Single substitutions in a nanobody modelled against the LexA repressor

The target is the LexA repressor from Actinomycetes, possibly a single domain of it, with the sequence: MANHRVDYLTSTQEQILRCIRESITERGEAPTVREIGAWVGLRSRSSVHYHLGRIEALGYIAREPHRPRGIRLT

The starting binder is a nanobody (VHH), numbered sequentially along its chain, with the sequence: QVQLVEYGGGSVQAGGYLRLSCVASGSISSIYVIGWYRQAPGKERELVASITRSGNTFYADSVKGRFTISRDNAKNTVYLQMNSLKPEDTAVYYCAAPVRLGSRERYWGQGTQVTVSS

The predicted pose of the binder on its target:
């Protein structure tokens, strides 16, 4: 059986993913980078972007470039 | 279902270069992201680089500036150009894609060995 699971999100990245899922489920739209930062206690937008980059790289989210609410789960 | 096959592994001396190919069966354009992973003996498999359908790329810190990932949708192929290779890059390299967006499950290739001798 080949390896087919990848479980490499940090605790912070799991929190970010939860924020994204809850925002889409409860409000019908994705959170902005600023809103994610506020949720998880990160003040730097570049720190949030780094984490989003990793979450996207692993395939847990999709992002539409140049859109502030462009994070998708589908 | 998607099948992935890696090509291009081999042995090179430090400072050399290799180009890996990951060929997908089916439409690669329907796969949101394809990543290259590597596993050295005794170590966990780690993400090296990935490219999304929209062209966004991600690189591990250990390979930034040396490796370049690219995608050719017409050929259903993702490439990893590896320059300035170091002995630390020695590993089996795998390409992988999530079964669906958000899934922890991956379609995995069988892997290709890269060996960099000093």
């Amino acid at each position: 059986m080949a390896n087919h699971r990848v479980d490499y999100l940090t605790s912070t990245q799991e929190q970010i993913l939860r924020c994204i899922r809850e925002s889409i489920t409860e409000r019908g739209e994705a959170p902005t980078v600023r809103e994610i930062g506020a949720w998880v206690g990160l003040r730097s937008r570049s720190s949030v972007h780094y984490h989003l980059g990793r979450i996207e790289a692993l395939g847990y989210i999709a992002r539409e470039p140049h859109r502030p609410r462009g994070i998708r789960l589908t | 279902q998607v099948q992935l096959v890696e090509y291009g592994g081999g042995s090179v001396q430090a400072g050399g270069y290799l180009r890996l190919s990951c060929v997908a069966s089916g439409s690669i354009s329907s796969i949101y992201v394809i990543g290259w992973y590597r596993q050295a003996p005794g170590k966990e498999r780690e993400l090296v680089a990935s490219i999304t359908r929209s062209g966004n790329t991600f690189y591990a810190d250990s390979v930034k500036g040396r490796f370049t990932i690219s995608r050719d949708n017409a050929k259903n192929t993702v490439y990893l150009q590896m320059n300035s290779l170091k002995p630390e890059d020695t590993a089996v390299y795998y390409c992988a894609a999530p079964v669906r967006l958000g899934s922890r499950e991956r379609y995995w290739g069988q892997g290709t060995q890269v060996t960099v001798s000093s």

All structures and binding effects described here are computed rather than measured, and they may be mistaken.

The first mutant carries S50Y in CDR2 of the binder, and predicted affinity decreases sharply relative to the starting design. The original S50 rests against target A57, a helix residue that binder V33, L47 and F58 also touch. With tyrosine the complex cannot be modelled reliably, so there are no new contacts to compare. A likely explanation is that the binder sits too close to this helix to leave room for an aromatic ring. The serine is retained.

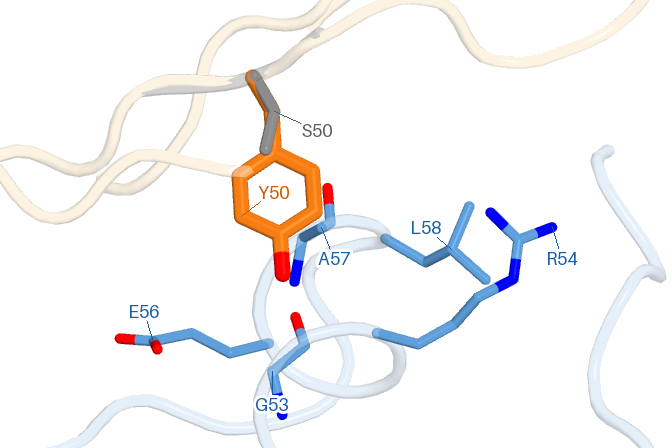
S50Y is overlaid on the starting design's pose near target E56, A57 and L58, with the old side chain in gray, the new one in orange and target residues in blue. These views use one predicted model apiece and draw its polar contacts as dashes; only those that persist from model to model count as bonds in the text.

S54Q, also in CDR2, is predicted to improve binding. Binder S54 has no consistent contact with the target, whereas the longer glutamine reaches a target loop and forms a hydrogen bond with E64. Nearby, binder N56 gains a hydrogen bond to target E56. There are losses elsewhere: the backbone hydrogen bonds from binder R104 to target V6 and from binder R106 to target H4 disappear, as does the packing of binder W108 against H4. The result suggests that closer engagement by CDR2 outweighs a looser hold on the target's N-terminal segment. This mutant becomes the best design so far.

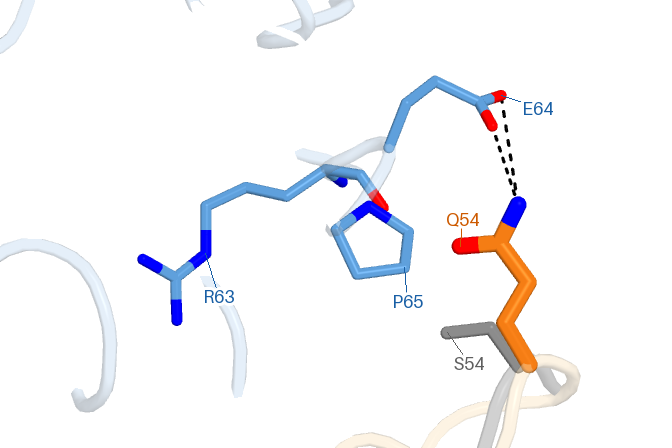
S54Q is shown with target R63, E64 and P65.

With L101F in CDR3, the nanobody is a poorer predicted binder than the S54Q design. Binder L101 lies against target G59, I61, A62, L73 and T74, a largely nonpolar patch formed by loop residues. Phenylalanine keeps most of this packing but no longer touches G59, while binder N56 picks up a hydrogen bond to the backbone of target R63. Both side chains are hydrophobic, so the difference is probably one of shape, with branched leucine fitting the patch better than a larger, flat ring. L101 is kept.

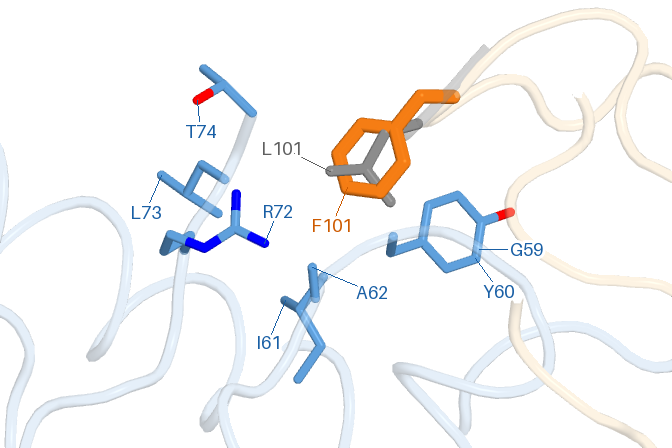
L101F is shown with target G59, I61, A62, L73 and T74.

Q54F replaces the glutamine introduced earlier, and predicted affinity increases. The hydrogen bond to target E64 is lost, and the phenylalanine instead packs along target R63, E64 and P65. Binder N56 also gains packing against target E56 and a hydrogen bond to the backbone of target R63. Although R63 and E64 are charged, their aliphatic portions and the proline ring offer nonpolar surface. Covering that surface may be worth more than a hydrogen bond for which water competes. The design with F54 is carried forward as the best so far.

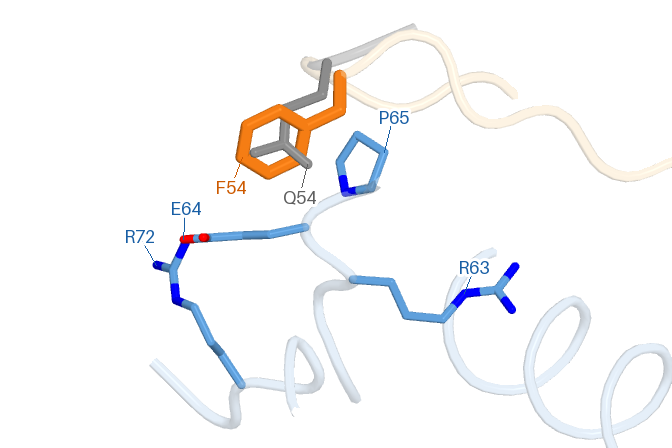
Q54F is shown with target R63, E64, P65 and R72.

The next mutant adds a hydroxyl group through F58Y in CDR2, which is expected to reduce affinity. Binder F58 lies along the target helix, touching Y50, G53, R54 and A57; the absence of a side chain at G53 lets a ring approach closely. Tyrosine forms a hydrogen bond with target R54 and still packs against G53, R54 and A57, but it loses contact with Y50. The new polar bond apparently does not compensate for the lost packing or for the cost of partly removing the hydroxyl from water. The phenylalanine stays.

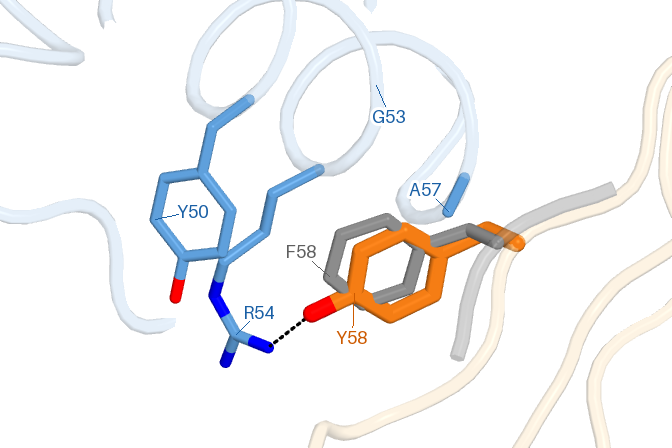
F58Y is shown with target Y50, G53, R54 and A57.

Predicted binding is reduced by G102S in CDR3. Binder G102 forms a backbone-to-backbone hydrogen bond with target G59. Serine preserves this bond and adds hydrogen bonds to the backbone of target Y60 and L73, so the contacts alone do not explain the decline. One possibility is that this part of CDR3 needs the close approach or the backbone angles that glycine allows, and that even a small side chain strains it. The substitution is not adopted.

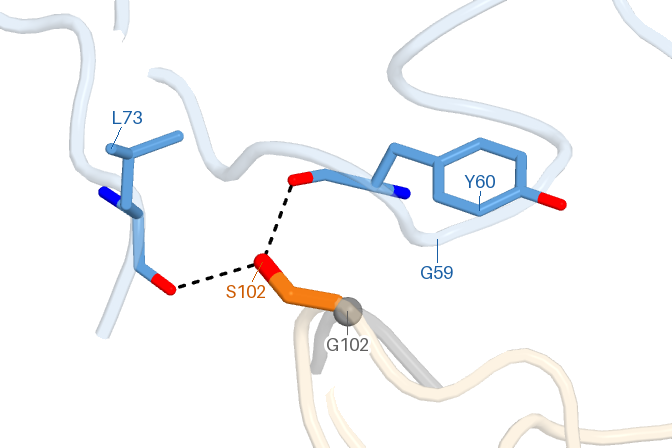
G102S is shown with target G59, Y60 and L73.

N56W, in CDR2, is predicted to impair binding severely. In the best design so far, binder N56 packs against target E56 and forms hydrogen bonds with both that residue and the backbone of target R63. Tryptophan gives up all of these and touches only target P65, and the neighbouring binder F54 loses its packing against R63 and E64. Binder L47 gains contact with target A57, and binder R104 gains a hydrogen bond to the backbone of target D7, but these do not offset the losses. The compact amide seems suited to bridging the target helix and the loop that follows it, whereas the bulky indole cannot take that role and appears to disturb position 54. N56 is retained.

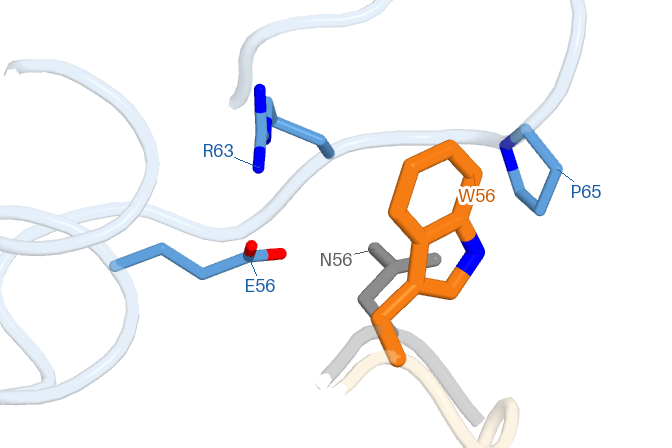
N56W is shown with target E56, R63 and P65.

A mutant bearing S50W is a much poorer predicted binder than the best design so far. The contact of binder S50 with target A57 gives way to a model with no dependable binding arrangement, as happened with tyrosine. Since both aromatic residues have this effect, lack of space against the helix is the simplest interpretation, although the models cannot confirm a particular clash. Position 50 remains serine.

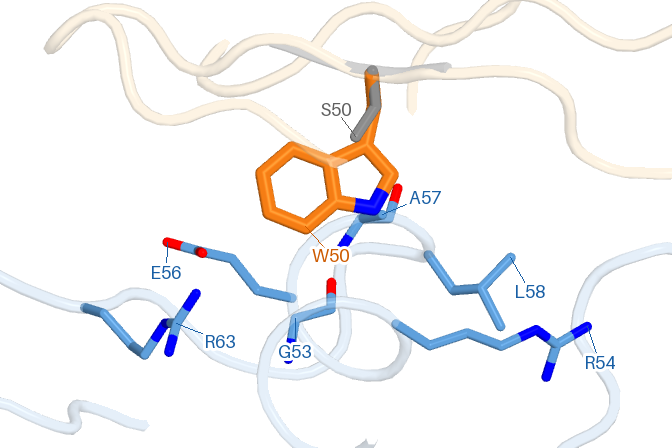
S50W is overlaid on the earlier design's pose near target G53, R54, E56, A57 and L58.

R106H in CDR3 leaves predicted binding essentially unchanged. Binder R106 packs against target D7 and donates a hydrogen bond to the backbone of target L58. Histidine exchanges these contacts for packing against target V6 and a backbone-to-backbone hydrogen bond with target H4, and binder W108 comes into contact with target N3. The two sets of interactions seem to be of similar value, which implies that arginine is not strictly required here. The best design so far keeps R106.

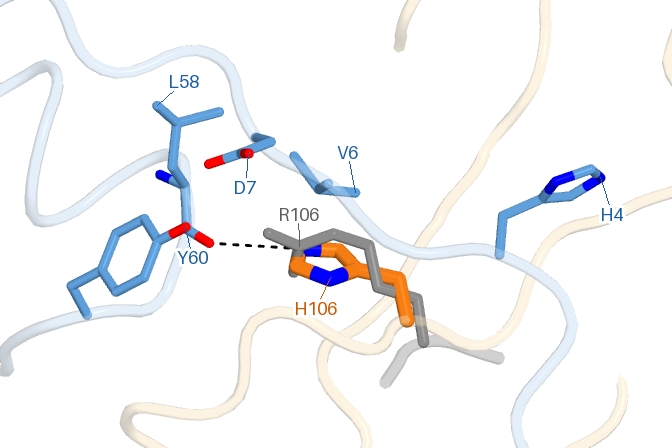
R106H is shown with target H4, V6, D7, L58 and Y60.

The charge reversal R104D, also in CDR3, makes little difference to predicted affinity. Binder R104 forms a salt bridge with target D7 and packs against D7 and Y60, but it also lies close to the positively charged target R5. Aspartate loses the salt bridge and the packing, removes the like-charge pairing with R5, and forms a hydrogen bond with target Y60. These effects may roughly cancel, since a target surface bearing both charges need not favor either sign. The substitution is not carried forward.

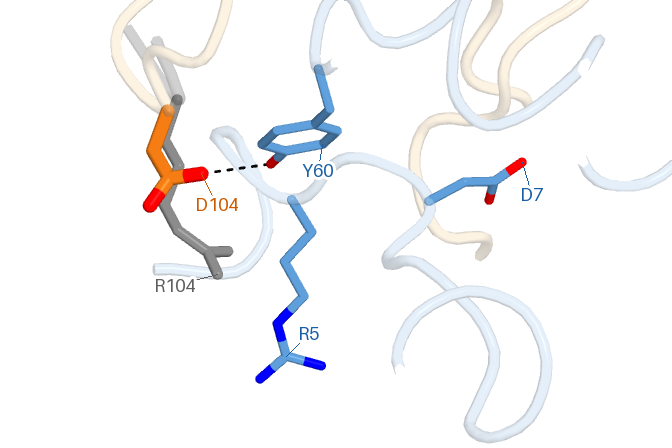
R104D is shown with target R5, D7 and Y60.

F54L is expected to enhance affinity relative to the F54 design. Where phenylalanine covers target R63, E64 and P65, leucine packs against only E64 and P65. The contacts therefore give no direct explanation for the gain. Taken with the serine and glutamine results, it suggests that binder position 54 benefits from reaching this loop with a nonpolar side chain, and that leucine may settle against it more easily than a rigid ring does. The L54 mutant is now the best design so far.

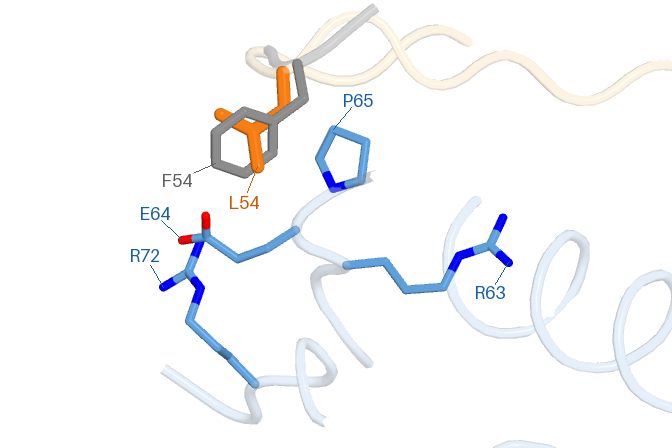
F54L is shown with target R63, E64, P65 and R72.

When F58Q is introduced into the L54 design, predicted affinity decreases greatly. The aromatic ring that lies over target Y50, G53, R54 and A57 is replaced by a flexible polar side chain, and no trustworthy model of the complex is obtained. This is consistent with binder F58 acting as a hydrophobic anchor on the helix, a role for which glutamine offers too little flat, nonpolar surface. F58 is kept.

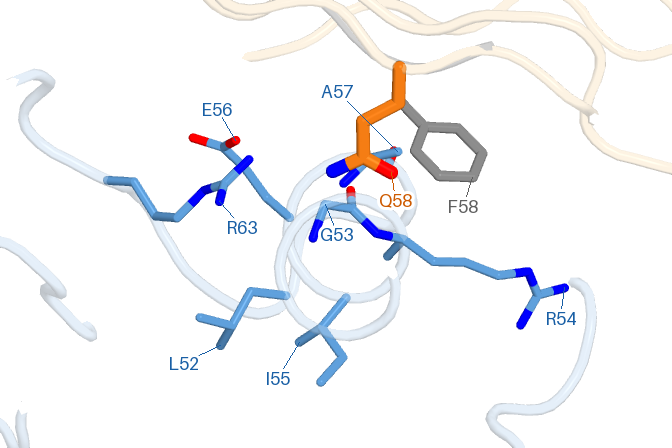
F58Q is overlaid on the earlier design's pose near target G53, R54, E56 and A57.

F58Y, now tested alongside L54, again yields a poorer predicted binder. As before, tyrosine forms a hydrogen bond with target R54 and loses the contact with target Y50. In this background binder L54 also loses its packing against target P65, while binder L47 gains contact with target A57. The repeated result supports a preference for the unsubstituted ring. Tyrosine's milder effect compared with glutamine plausibly reflects the aromatic packing that it preserves. The L54 design with F58 remains the best so far.

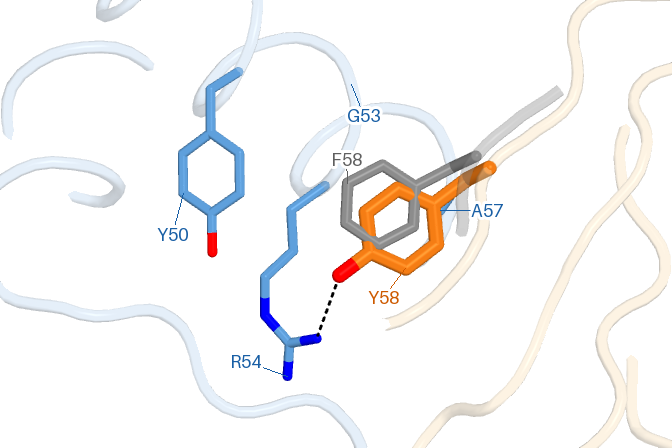
F58Y in the L54 design is shown with target Y50, G53, R54 and A57.

For R106D, predicted binding is strongly reduced. In the best design so far, binder R106 donates a hydrogen bond to the backbone of target L58; with aspartate, the placement of the nanobody is too uncertain to assign contacts. Because histidine is tolerated here in the F54 design, loss of the arginine alone is unlikely to be the cause. More probably, a negative charge is unfavorable near the backbone carbonyls at the end of the target helix and the acidic target D7. The arginine is retained.

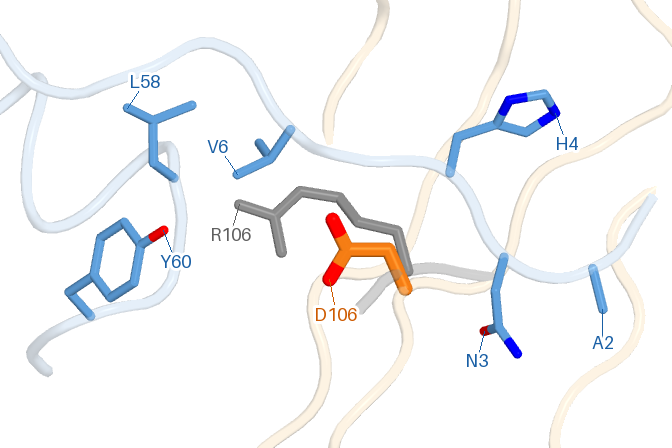
R106D is overlaid on the earlier design's pose near target H4, V6, L58 and Y60.

V33K, in CDR1, is predicted to impair binding substantially. Binder V33 is another of the residues packed around target A57, and the lysine mutant gives no credible bound structure. A short, nonpolar valine suits the methyl group of alanine, whereas lysine would probably crowd the site and bury a charge. Any attraction to the adjacent target E56 appears insufficient to compensate. V33 stays in place.

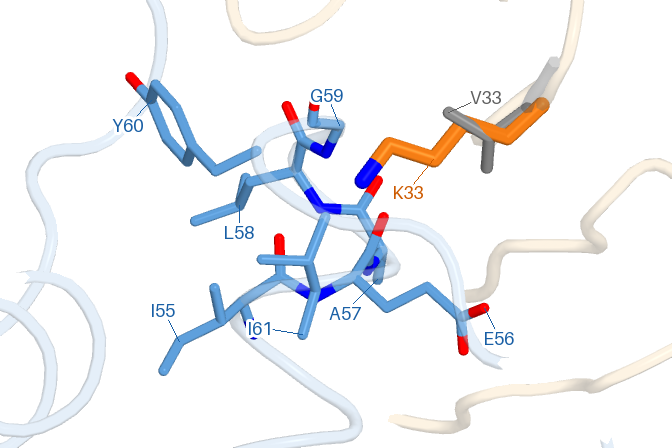
V33K is overlaid on the earlier design's pose near target E56, A57, L58 and G59.

The G102Y mutant shows a large decrease in predicted affinity. Tyrosine keeps the backbone hydrogen bond that binder G102 makes with target G59 and adds packing against target R21, Y60, L73 and T74. As with serine, the added contacts do not account for the outcome. That a small side chain is unfavorable and a large one more so suggests limited space, or a loop conformation that depends on glycine. G102 is kept.

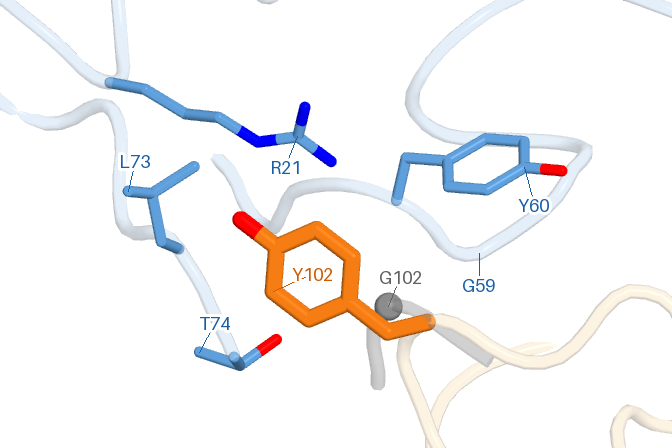
G102Y is shown with target R21, G59, Y60, L73 and T74.

The best design overall differs from the start only by S54L, reached by way of glutamine and phenylalanine. It is a much better predicted binder than the starting nanobody, although its interface is modelled with only moderate confidence. Its sequence is: QVQLVEYGGGSVQAGGYLRLSCVASGSISSIYVIGWYRQAPGKERELVASITRLGNTFYADSVKGRFTISRDNAKNTVYLQMNSLKPEDTAVYYCAAPVRLGSRERYWGQGTQVTVSS

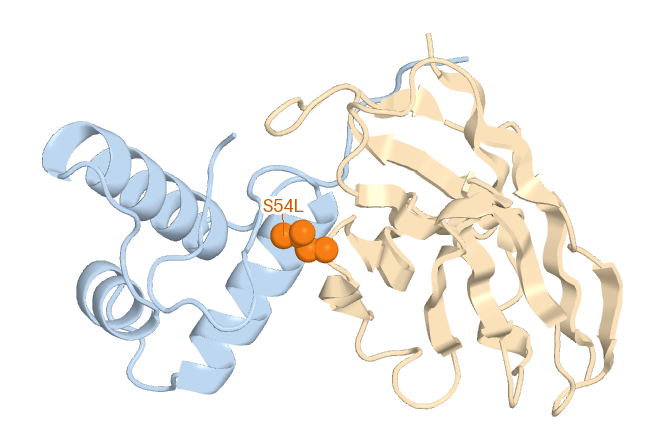
The final complex is shown with the target in pale blue, the binder in pale orange and the substituted side chain, L54, as orange spheres.

The predictions favor a binder that fits closely over the target helix from Y50 to L58 and extends onto the loop that follows. On the helix, they favor phenylalanine at binder position 58, a small residue such as serine at 50, and a compact nonpolar residue such as valine at 33, all meeting at target A57. Toward the loop, binder N56 supplies a small amide that links target E56 to the R63 backbone, and position 54 does best with a nonpolar side chain against target E64 and P65, leucine being the preferred one of those tried. In CDR3, the models favor leucine at 101 against target I61, A62, L73 and T74, and glycine at 102 for the backbone bond to target G59. Binder position 104 accepts arginine or aspartate, and 106 accepts arginine or histidine.

The changes to avoid, according to these predictions, are aromatic bulk at binder positions 50, 56 and 101, lysine at 33, a polar group at 58, a side chain at 102 and a negative charge at 106. Additional hydrogen bonds or packing do not in themselves improve predicted binding to this target; the gains come from extending a side chain that makes no steady contact while preserving the close fit around it.